# Fitting a nanobody to a helix-turn-helix protein

The nanobody covers a patch of helix and neighbouring loops on its target, a helix-turn-helix type 11 domain-containing protein. The surface mixes many acidic side chains with a few hydrophobic and basic ones.

Target: MKLKDKLTSLELRFFCFIPHGMEHPRPRKEFERVFGMSKRQVEKTVESLIHKGIPVCAIKEKDGGYFIPDNEEERQIGLRPNKSQIETTKKRIKAVESVDLNNFRAIAEDLRHG

Starting nanobody: AVQLQASGGGFVQPGGSLRLSCAASGFTFSSYSSGWFRQAPGKEREFVSAIYLNVTISYYADSVKGRFTISRDNSKNTVYLQMNSLRAEDTATYYCARRARRRSGSVSIDSSYDVWGQGTQVTVSS

The two are predicted to dock like this:
């Protein structure tokens, strides 16, 4: 099945509005204005494109926006926030899993009543 | 001729600082993004940092993030790398490079840079 057969008409127009190259990212608000979408609708459309094999990346900082990466450098930059969040989530899970729950019940009693 | 000249390397103790400079000539410096790479003996050249014209970000390899700062001065046609809290593993030849404005035929990071400076040696040793 070709990629264009997987995209809705709206998704295709949305994709065509995403610039390629990270040095000219298009702000989310321009997608909101041009397509009449809320923030959530723009983000949902981007997620749908990604899961259909379109490598939408973002610069999250001020003056950022969406882009299609031209090379591995741009892809790495666009994915770094996502990769960082994975590591943060892994650390959170590991920290919670490492607690001896029996021992913590006693600690919690102390904290609540001390 | 289009040239990049890296300088400012030297010997420094662990925890010390150095500032590298990369002077550009033969092209409109203010129209290009720049990067720093390094290569230790027996290792592949690795990306260190980049500064971009059209977005308000600088990008750093994880190994140098928080310790190194890239900056540029268009009036001097120069990009800088401030290196603080230096470690033995930072020992390498450091290269500056001009980021190409056109897509290359390859998707590799190195292929994104079309002009390379000669290196400047940084040695971090007690």
């Amino acid at each position: 099945m070709k990629l264009k057969d997987k995209l809705t008409s709206l998704e295709l127009r949305f994709f065509c509005f995403i610039p390629h190259g990270m040095e000219h990212p298009r702000p989310r608000k321009e997608f909101e204005r041009v397509f009449g979408m809320s923030k959530r609708q723009v983000e949902k459309t981007v997620e749908s494109l990604i899961h259909k094999g379109i490598p939408v990346c973002a610069i999250k900082e001020k003056d950022g926006g969406y882009f299609i990466p031209d090379n591995e450098e741009e892809r790495q930059i666009g994915l770094r926030p996502n990769k960082s969040q994975i590591e943060t989530t892994k650390k959170r899970i590991k920290a919670v899993e490492s607690v001896d729950l029996n021992n913590f019940r006693a600690i919690a009693e102390d904290l609540r009543h001390g | 001729a289009v040239q990049l000249q890296a300088s400012g390397g030297g010997f420094v103790q662990p925890g010390g600082s150095l500032r590298l400079s990369c002077a550009a000539s033969g092209f409109t410096f203010s129209s290009y993004s720049s990067g720093w790479f390094r290569q230790a003996p027996g290792k592949e050249r690795e990306f260190v940092s980049a500064i971009y014209l059209n977005v308000t970000i600088s990008y750093y390899a994880d190994s140098v993030k928080g310790r190194f700062t890239i900056s540029r001065d268009n009036s001097k046609n120069t990009v800088y790398l401030q290196m603080n809290s230096l470690r033995a593993e930072d020992t390498a030849t450091y290269y500056c490079a001009r980021r190409a404005r056109r897509r290359s035929g390859s998707v590799s990071i190195d292929s994104s840079y079309d002009v390379w400076g000669q290196g400047t040696q940084v040695t971090v040793s007690s």

All structures and outcomes here are computed, with no experiment behind them. Each round mutates the parent sequence, meaning the best design so far. Residues belong to the nanobody unless marked as the target's, and numbering runs sequentially along each chain rather than by an antibody scheme.

## Round 1: I109L

Would the I109L variant outcompete the parent sequence for the target?

Result: No, it is predicted to lose.

Ile109, in the CDR3 binding loop, rests against target Glu72 and Glu73. With leucine, the nanobody has no reliable modelled position. The two side chains are equal in size, so their branching may matter.

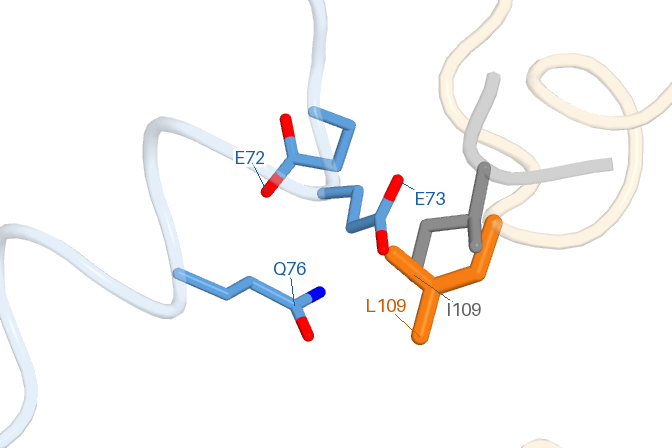
I109L beside target Glu72, Glu73 and Gln76, with the old side chain gray, the new one orange and target residues blue. Only one of the repeated predictions is pictured each time, with dashes for its possible hydrogen bonds; some don't hold up in repeat predictions, and the text doesn't count them.

## Round 2: S33R, N54P, R99Q

Do S33R, N54P and R99Q make this a better binder?

Result: No, a far worse one, by prediction.

Ser33 in CDR1 and Asn54 in CDR2 hydrogen-bond to target Glu23 and His24 respectively. Arg99 in CDR3 forms salt bridges with target Glu23, Glu73 and Glu74. The variant cannot be placed confidently. Losing Arg99's charge is a plausible cause, though not isolated here.

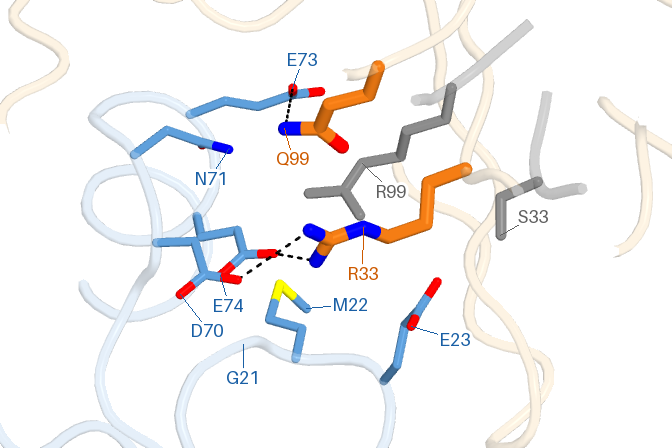
S33R and R99Q near target Glu23, Glu73 and Glu74.

## Round 3: I57V, Y59N, Y113R

Would I57V, Y59N and Y113R strengthen or weaken binding?

Result: Predicted binding is much weaker.

In CDR2, Ile57 touches target Met22 and Glu61, while Tyr59 lies against target Ile77 and Arg80. Tyr113 in CDR3 hydrogen-bonds to target Glu73. No dependable complex emerges, perhaps because removing both rings sacrifices too much packing.

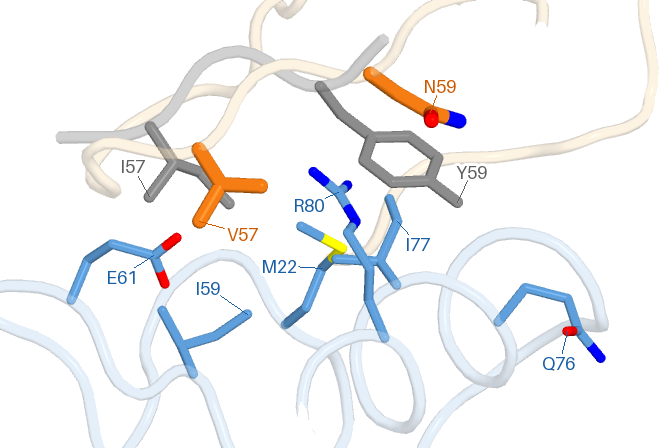
I57V and Y59N near target Met22, Glu61, Ile77 and Arg80.

## Round 4: A50Y, Y52F, I109Y

Would a variant with A50Y, Y52F and I109Y outcompete the parent sequence?

Result: No, it is expected to lose.

In CDR2, Ala50 only grazes target Glu73, while Tyr52 hydrogen-bonds to it. Phenylalanine lacks the necessary hydroxyl, and the new tyrosines could crowd that same glutamate. The variant's placement is too uncertain to confirm either explanation.

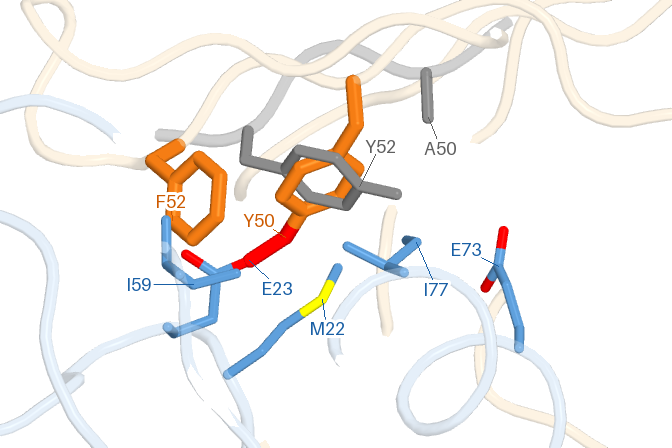
Y52F and A50Y near target Met22, Glu73 and Ile77.

## Round 5: S108N

Does S108N make this a better binder?

Result: No, predicted binding is about the same.

Serine and asparagine at this CDR3 position both just brush target Asn71, which suggests a peripheral role. The parent sequence keeps Ser108.

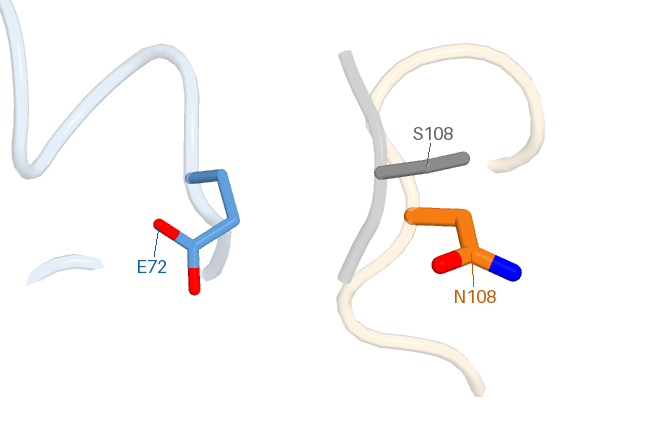
S108N beside target Glu72.

## Round 6: Y52G, N54R, V55M

Would the nanobody bind better or worse with Y52G, N54R and V55M?

Result: Far worse, in the model.

These CDR2 residues cover target Met22 through Pro25, and Tyr52 also reaches target Glu73 and Ile77. The variant finds no convincing fit. Glycine removes the ring and may loosen the loop, although the other mutations could contribute.

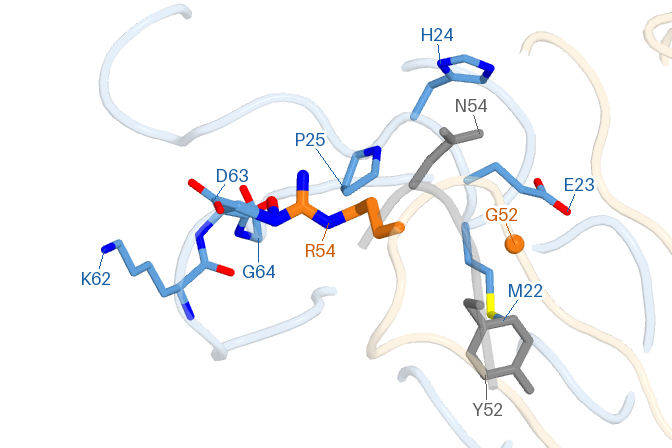
N54R and Y52G near target Met22, Glu23, His24 and Pro25.

## Round 7: Y59Q, R99Y, R103L

Would Y59Q, R99Y and R103L let the variant outcompete the parent sequence?

Result: No, it is predicted to lose heavily.

Arg103 in CDR3 pairs with target Asp70. Its charge disappears along with Arg99's charge and Tyr59's ring, and no clear binding position remains. Losing positive charge probably suits this acidic surface poorly.

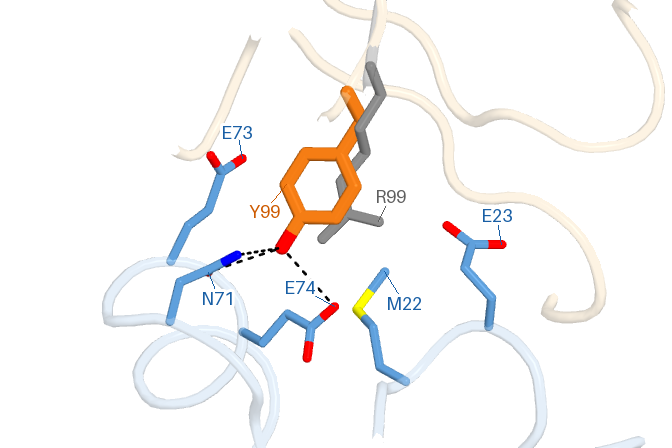
R99Y among target Glu23, Glu73 and Glu74.

## Round 8: L53P, A100P, I109V

Do L53P, A100P and I109V improve the binder?

Result: No, computed binding is far worse.

Leu53 in CDR2 scarcely reaches target Glu23, and Ala100 in CDR3 has no lasting contact. Prolines could still distort both loops, while valine shortens the side chain facing target Glu72 and Glu73. The new contacts are unresolved.

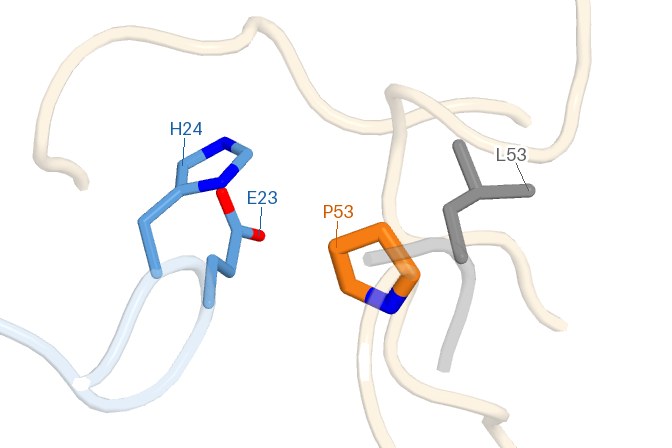
L53P beside target Glu23 and His24.

## Round 9: S112L

Would the S112L variant bind better or worse than the parent sequence?

Result: Much worse, by prediction.

Ser112 in CDR3 hydrogen-bonds to target Asn71. Leucine's side chain cannot do so and needs more room, either of which could explain why the variant lacks a credible fit.

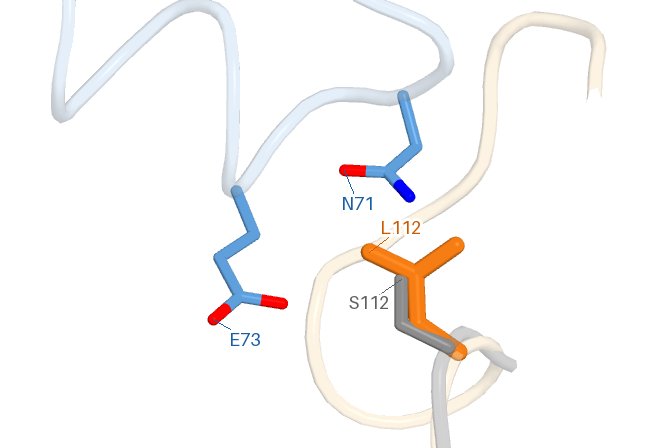
S112L beside target Asn71 and Glu73.

## Round 10: R99L

Would the R99L variant outcompete the parent sequence?

Result: No, it is expected to fall far behind.

Leucine cannot replace Arg99's salt bridges to target Glu23, Glu73 and Glu74. This mutation alone leaves the complex poorly defined, suggesting that arginine anchors the nanobody between the target's loop and helix.

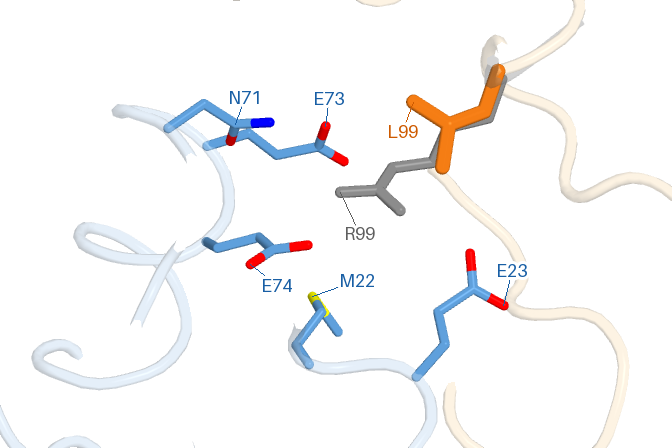
R99L among target Glu23, Glu73 and Glu74.

## Round 11: N54Y

Does N54Y make this a better binder?

Result: Yes, a far better one, by prediction. N54Y joins the parent sequence.

Tyr54 still leans on target Glu23 but gives up asparagine's hydrogen bond to target His24. Val55 shifts from target Pro25 to Glu61, and Ile57 from target Glu61 to Arg80. Arg99 gains contact with target Met22, while Ser33 loses its bond to target Glu23. The ring's own contacts do not explain the gain, which may come from CDR2 settling differently.

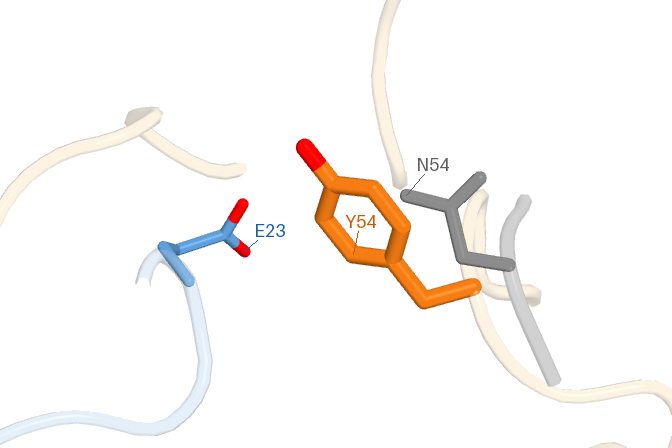
N54Y beside target Glu23.

## Round 12: Y52V

Would the Y52V variant bind better or worse than the parent sequence?

Result: Far worse, as modelled.

Tyr52 now sits against target Met22, Glu73 and Ile77 and hydrogen-bonds to that glutamate. Valine yields no trustworthy placement, so hydrophobicity without tyrosine's reach and hydroxyl seems insufficient.

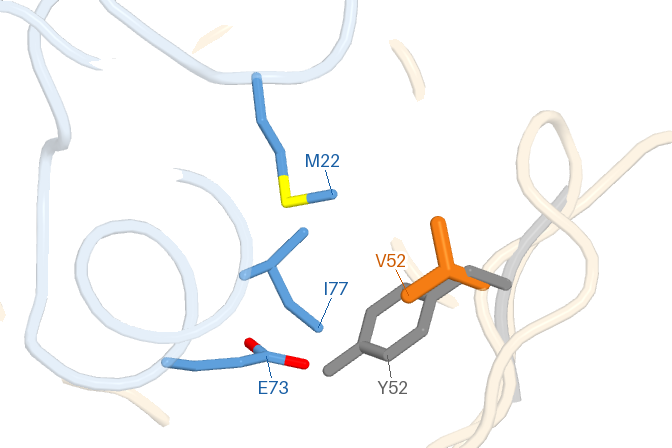
Y52V near target Met22, Glu73 and Ile77.

## Round 13: Y52N

Would the Y52N variant outcompete the parent sequence?

Result: No, it is predicted to lose by a wide margin.

Asparagine can hydrogen-bond, but is probably too short to reach target Glu73 while covering target Met22 and Ile77. Again, the binding position is uncertain.

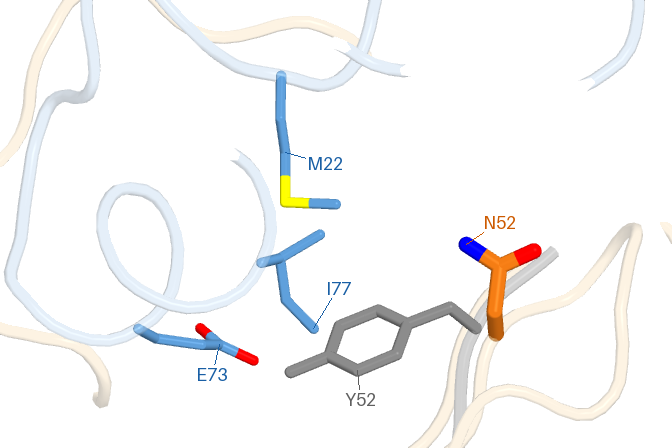
Y52N near target Met22, Glu73 and Ile77.

## Round 14: T56D, S58T, A100I

Do T56D, S58T and A100I improve the binder?

Result: No, predicted binding drops sharply.

In CDR2, Thr56 grazes target Glu61 and Ser58 has no persistent partner. Ala100 only brushes target Glu23. Such light contacts do not explain the loss of a defined complex, though Asp56 might repel target Glu61.

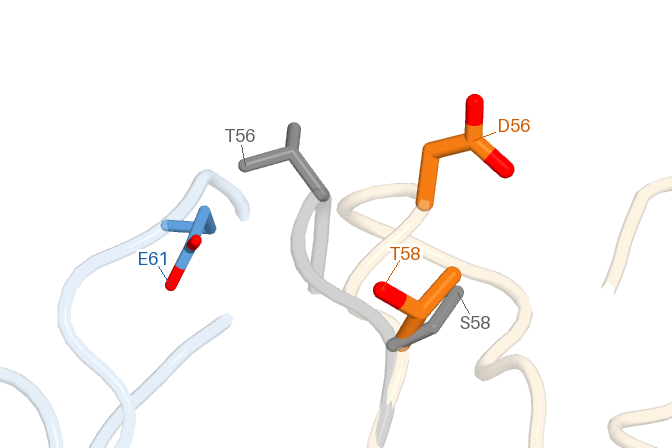
T56D and S58T near target Glu61.

## Round 15: Y52H, I57W, S108E

Would Y52H, I57W and S108E strengthen or weaken binding?

Result: They are expected to weaken it greatly.

Histidine may fall short of target Glu73, tryptophan adds bulk where Ile57 meets target Arg80, and Glu108 brings negative charge toward an acidic patch. The variant has no assured fit, and these effects cannot be separated.

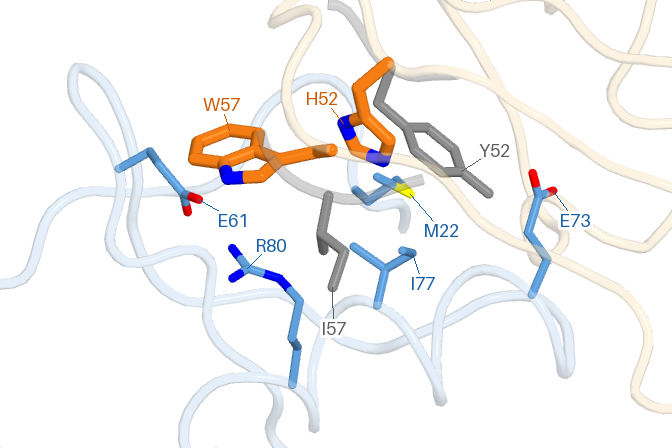
Y52H and I57W near target Met22, Glu73, Ile77 and Arg80.

## Round 16: Y52V, V55N, R103S

Would a variant with Y52V, V55N and R103S outcompete the parent sequence?

Result: No, it trails far behind in the prediction.

Val55 nestles against target Ile59, Glu61 and Ile77, and Arg103 bonds to target His20 and Asp70. No reliable contacts can be assigned afterwards. Y52V is very damaging alone, so this says little about the other mutations.

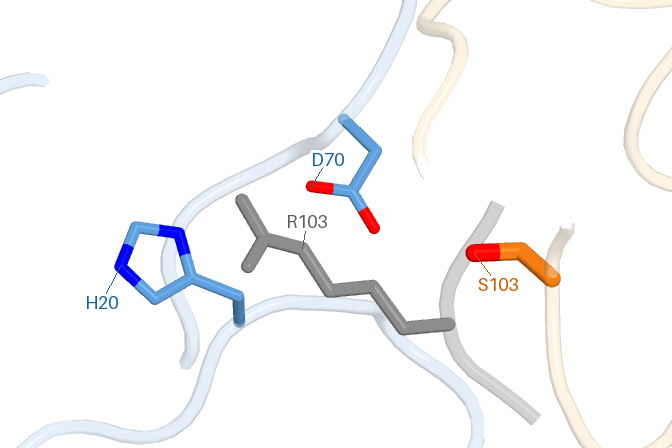
R103S beside target His20 and Asp70.

## Round 17: I57Y

Does I57Y make this a better binder?

Result: Yes, it is predicted to. I57Y is carried forward.

Tyr57 keeps isoleucine's contact with target Arg80, and also lies against target Ile77 and hydrogen-bonds to its backbone. Thr56 gains packing with target Glu61, and Ser58's backbone bonds to target Arg80, while Ser104 in CDR3 loses a backbone bond to target Asp70. A ring with a polar tip appears to suit this helix.

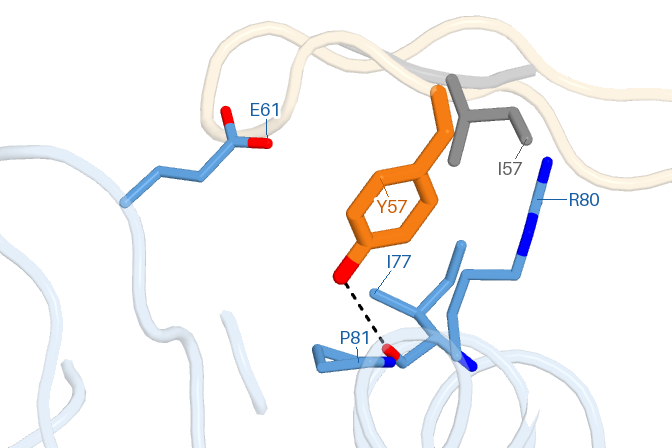
I57Y near target Glu61, Ile77, Arg80 and Pro81.

## Round 18: Y52N

With Tyr57 present, would the Y52N variant bind better or worse than the parent sequence?

Result: Far worse again, by prediction.

Tyr52 still contacts target Met22, Glu73 and Ile77, and asparagine again leaves the placement unsettled. Tyr57 apparently cannot compensate.

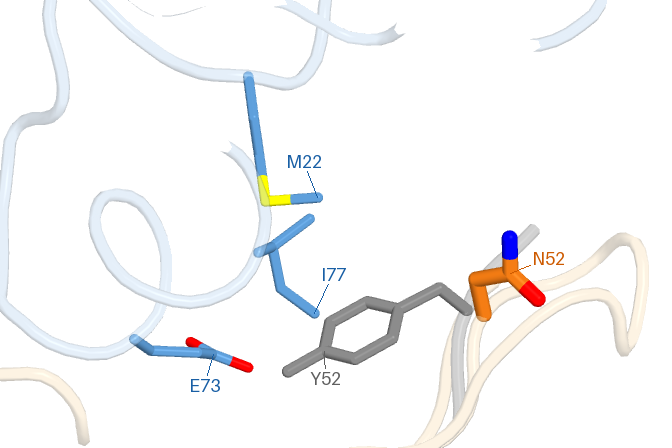
Y52N beside target Met22, Glu73 and Ile77.

## Round 19: L53R, Y54M, S104A

Would a variant with L53R, Y54M and S104A outcompete the parent sequence?

Result: Yes, it is predicted to. All three mutations are kept.

Where Leu53 has no stable contact, Arg53 forms a salt bridge with target Glu23 and hydrogen-bonds to its backbone. Met54 preserves Tyr54's packing against target Met22 and Glu23, but loses the hydrogen bond that tyrosine by now makes to the latter. Ser104 only skims the surface, whereas Ala104 rests on target Asp70 and bonds to it through its own backbone.

Elsewhere, Arg101 gains a salt bridge to target Glu23, Arg99 adds packing against target Glu74, and Arg103 loses packing against target Asp70. Better charge pairing plausibly helps, but no single mutation can take the credit.

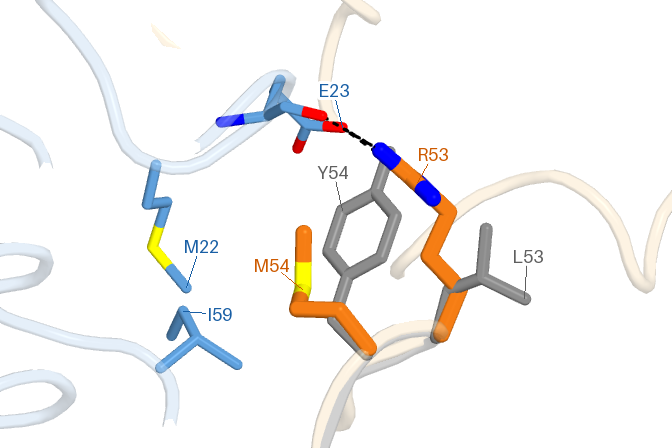
Y54M and L53R near target Met22, Glu23 and Ile59.

## What this target wants

The best design carries L53R, N54M, I57Y and S104A, and is predicted to bind far better than the start, with a confidently modelled interface.

Final nanobody: AVQLQASGGGFVQPGGSLRLSCAASGFTFSSYSSGWFRQAPGKEREFVSAIYRMVTYSYYADSVKGRFTISRDNSKNTVYLQMNSLRAEDTATYYCARRARRRAGSVSIDSSYDVWGQGTQVTVSS

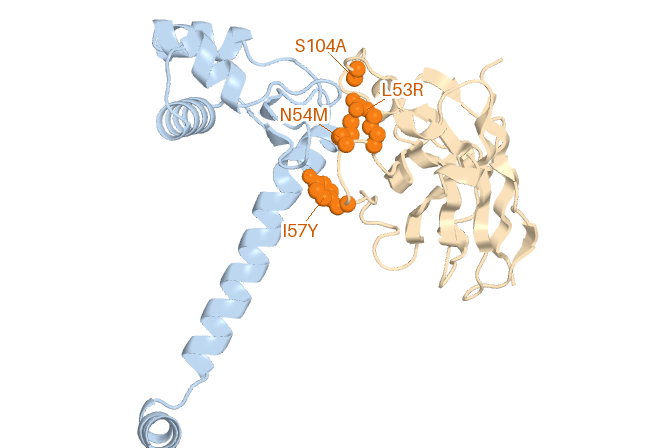
The final complex, with the target pale blue, the nanobody pale orange and side chains that differ from the start as orange spheres.

The predictions favor arginines facing the acidic patch: Arg99 among target Glu23, Glu73 and Glu74, Arg53 and Arg101 at target Glu23, and Arg103 at target Asp70. Of these, only Arg99 is tested alone.

Along the target's helix, they favor tyrosines that both pack and hydrogen-bond, especially Tyr52 and Tyr57, with Tyr59 and Tyr113 adding contact. Position 54 suits a large uncharged side chain, tyrosine or methionine, against target Met22 and Glu23. Near target Asn71, they favor branched Ile109 and small, polar Ser112.

They argue against shrinking Tyr52, neutralizing Arg99, or putting leucine at 109 or 112. Loop prolines and added acidic residues also look unfavorable, although that evidence comes only from combined mutations.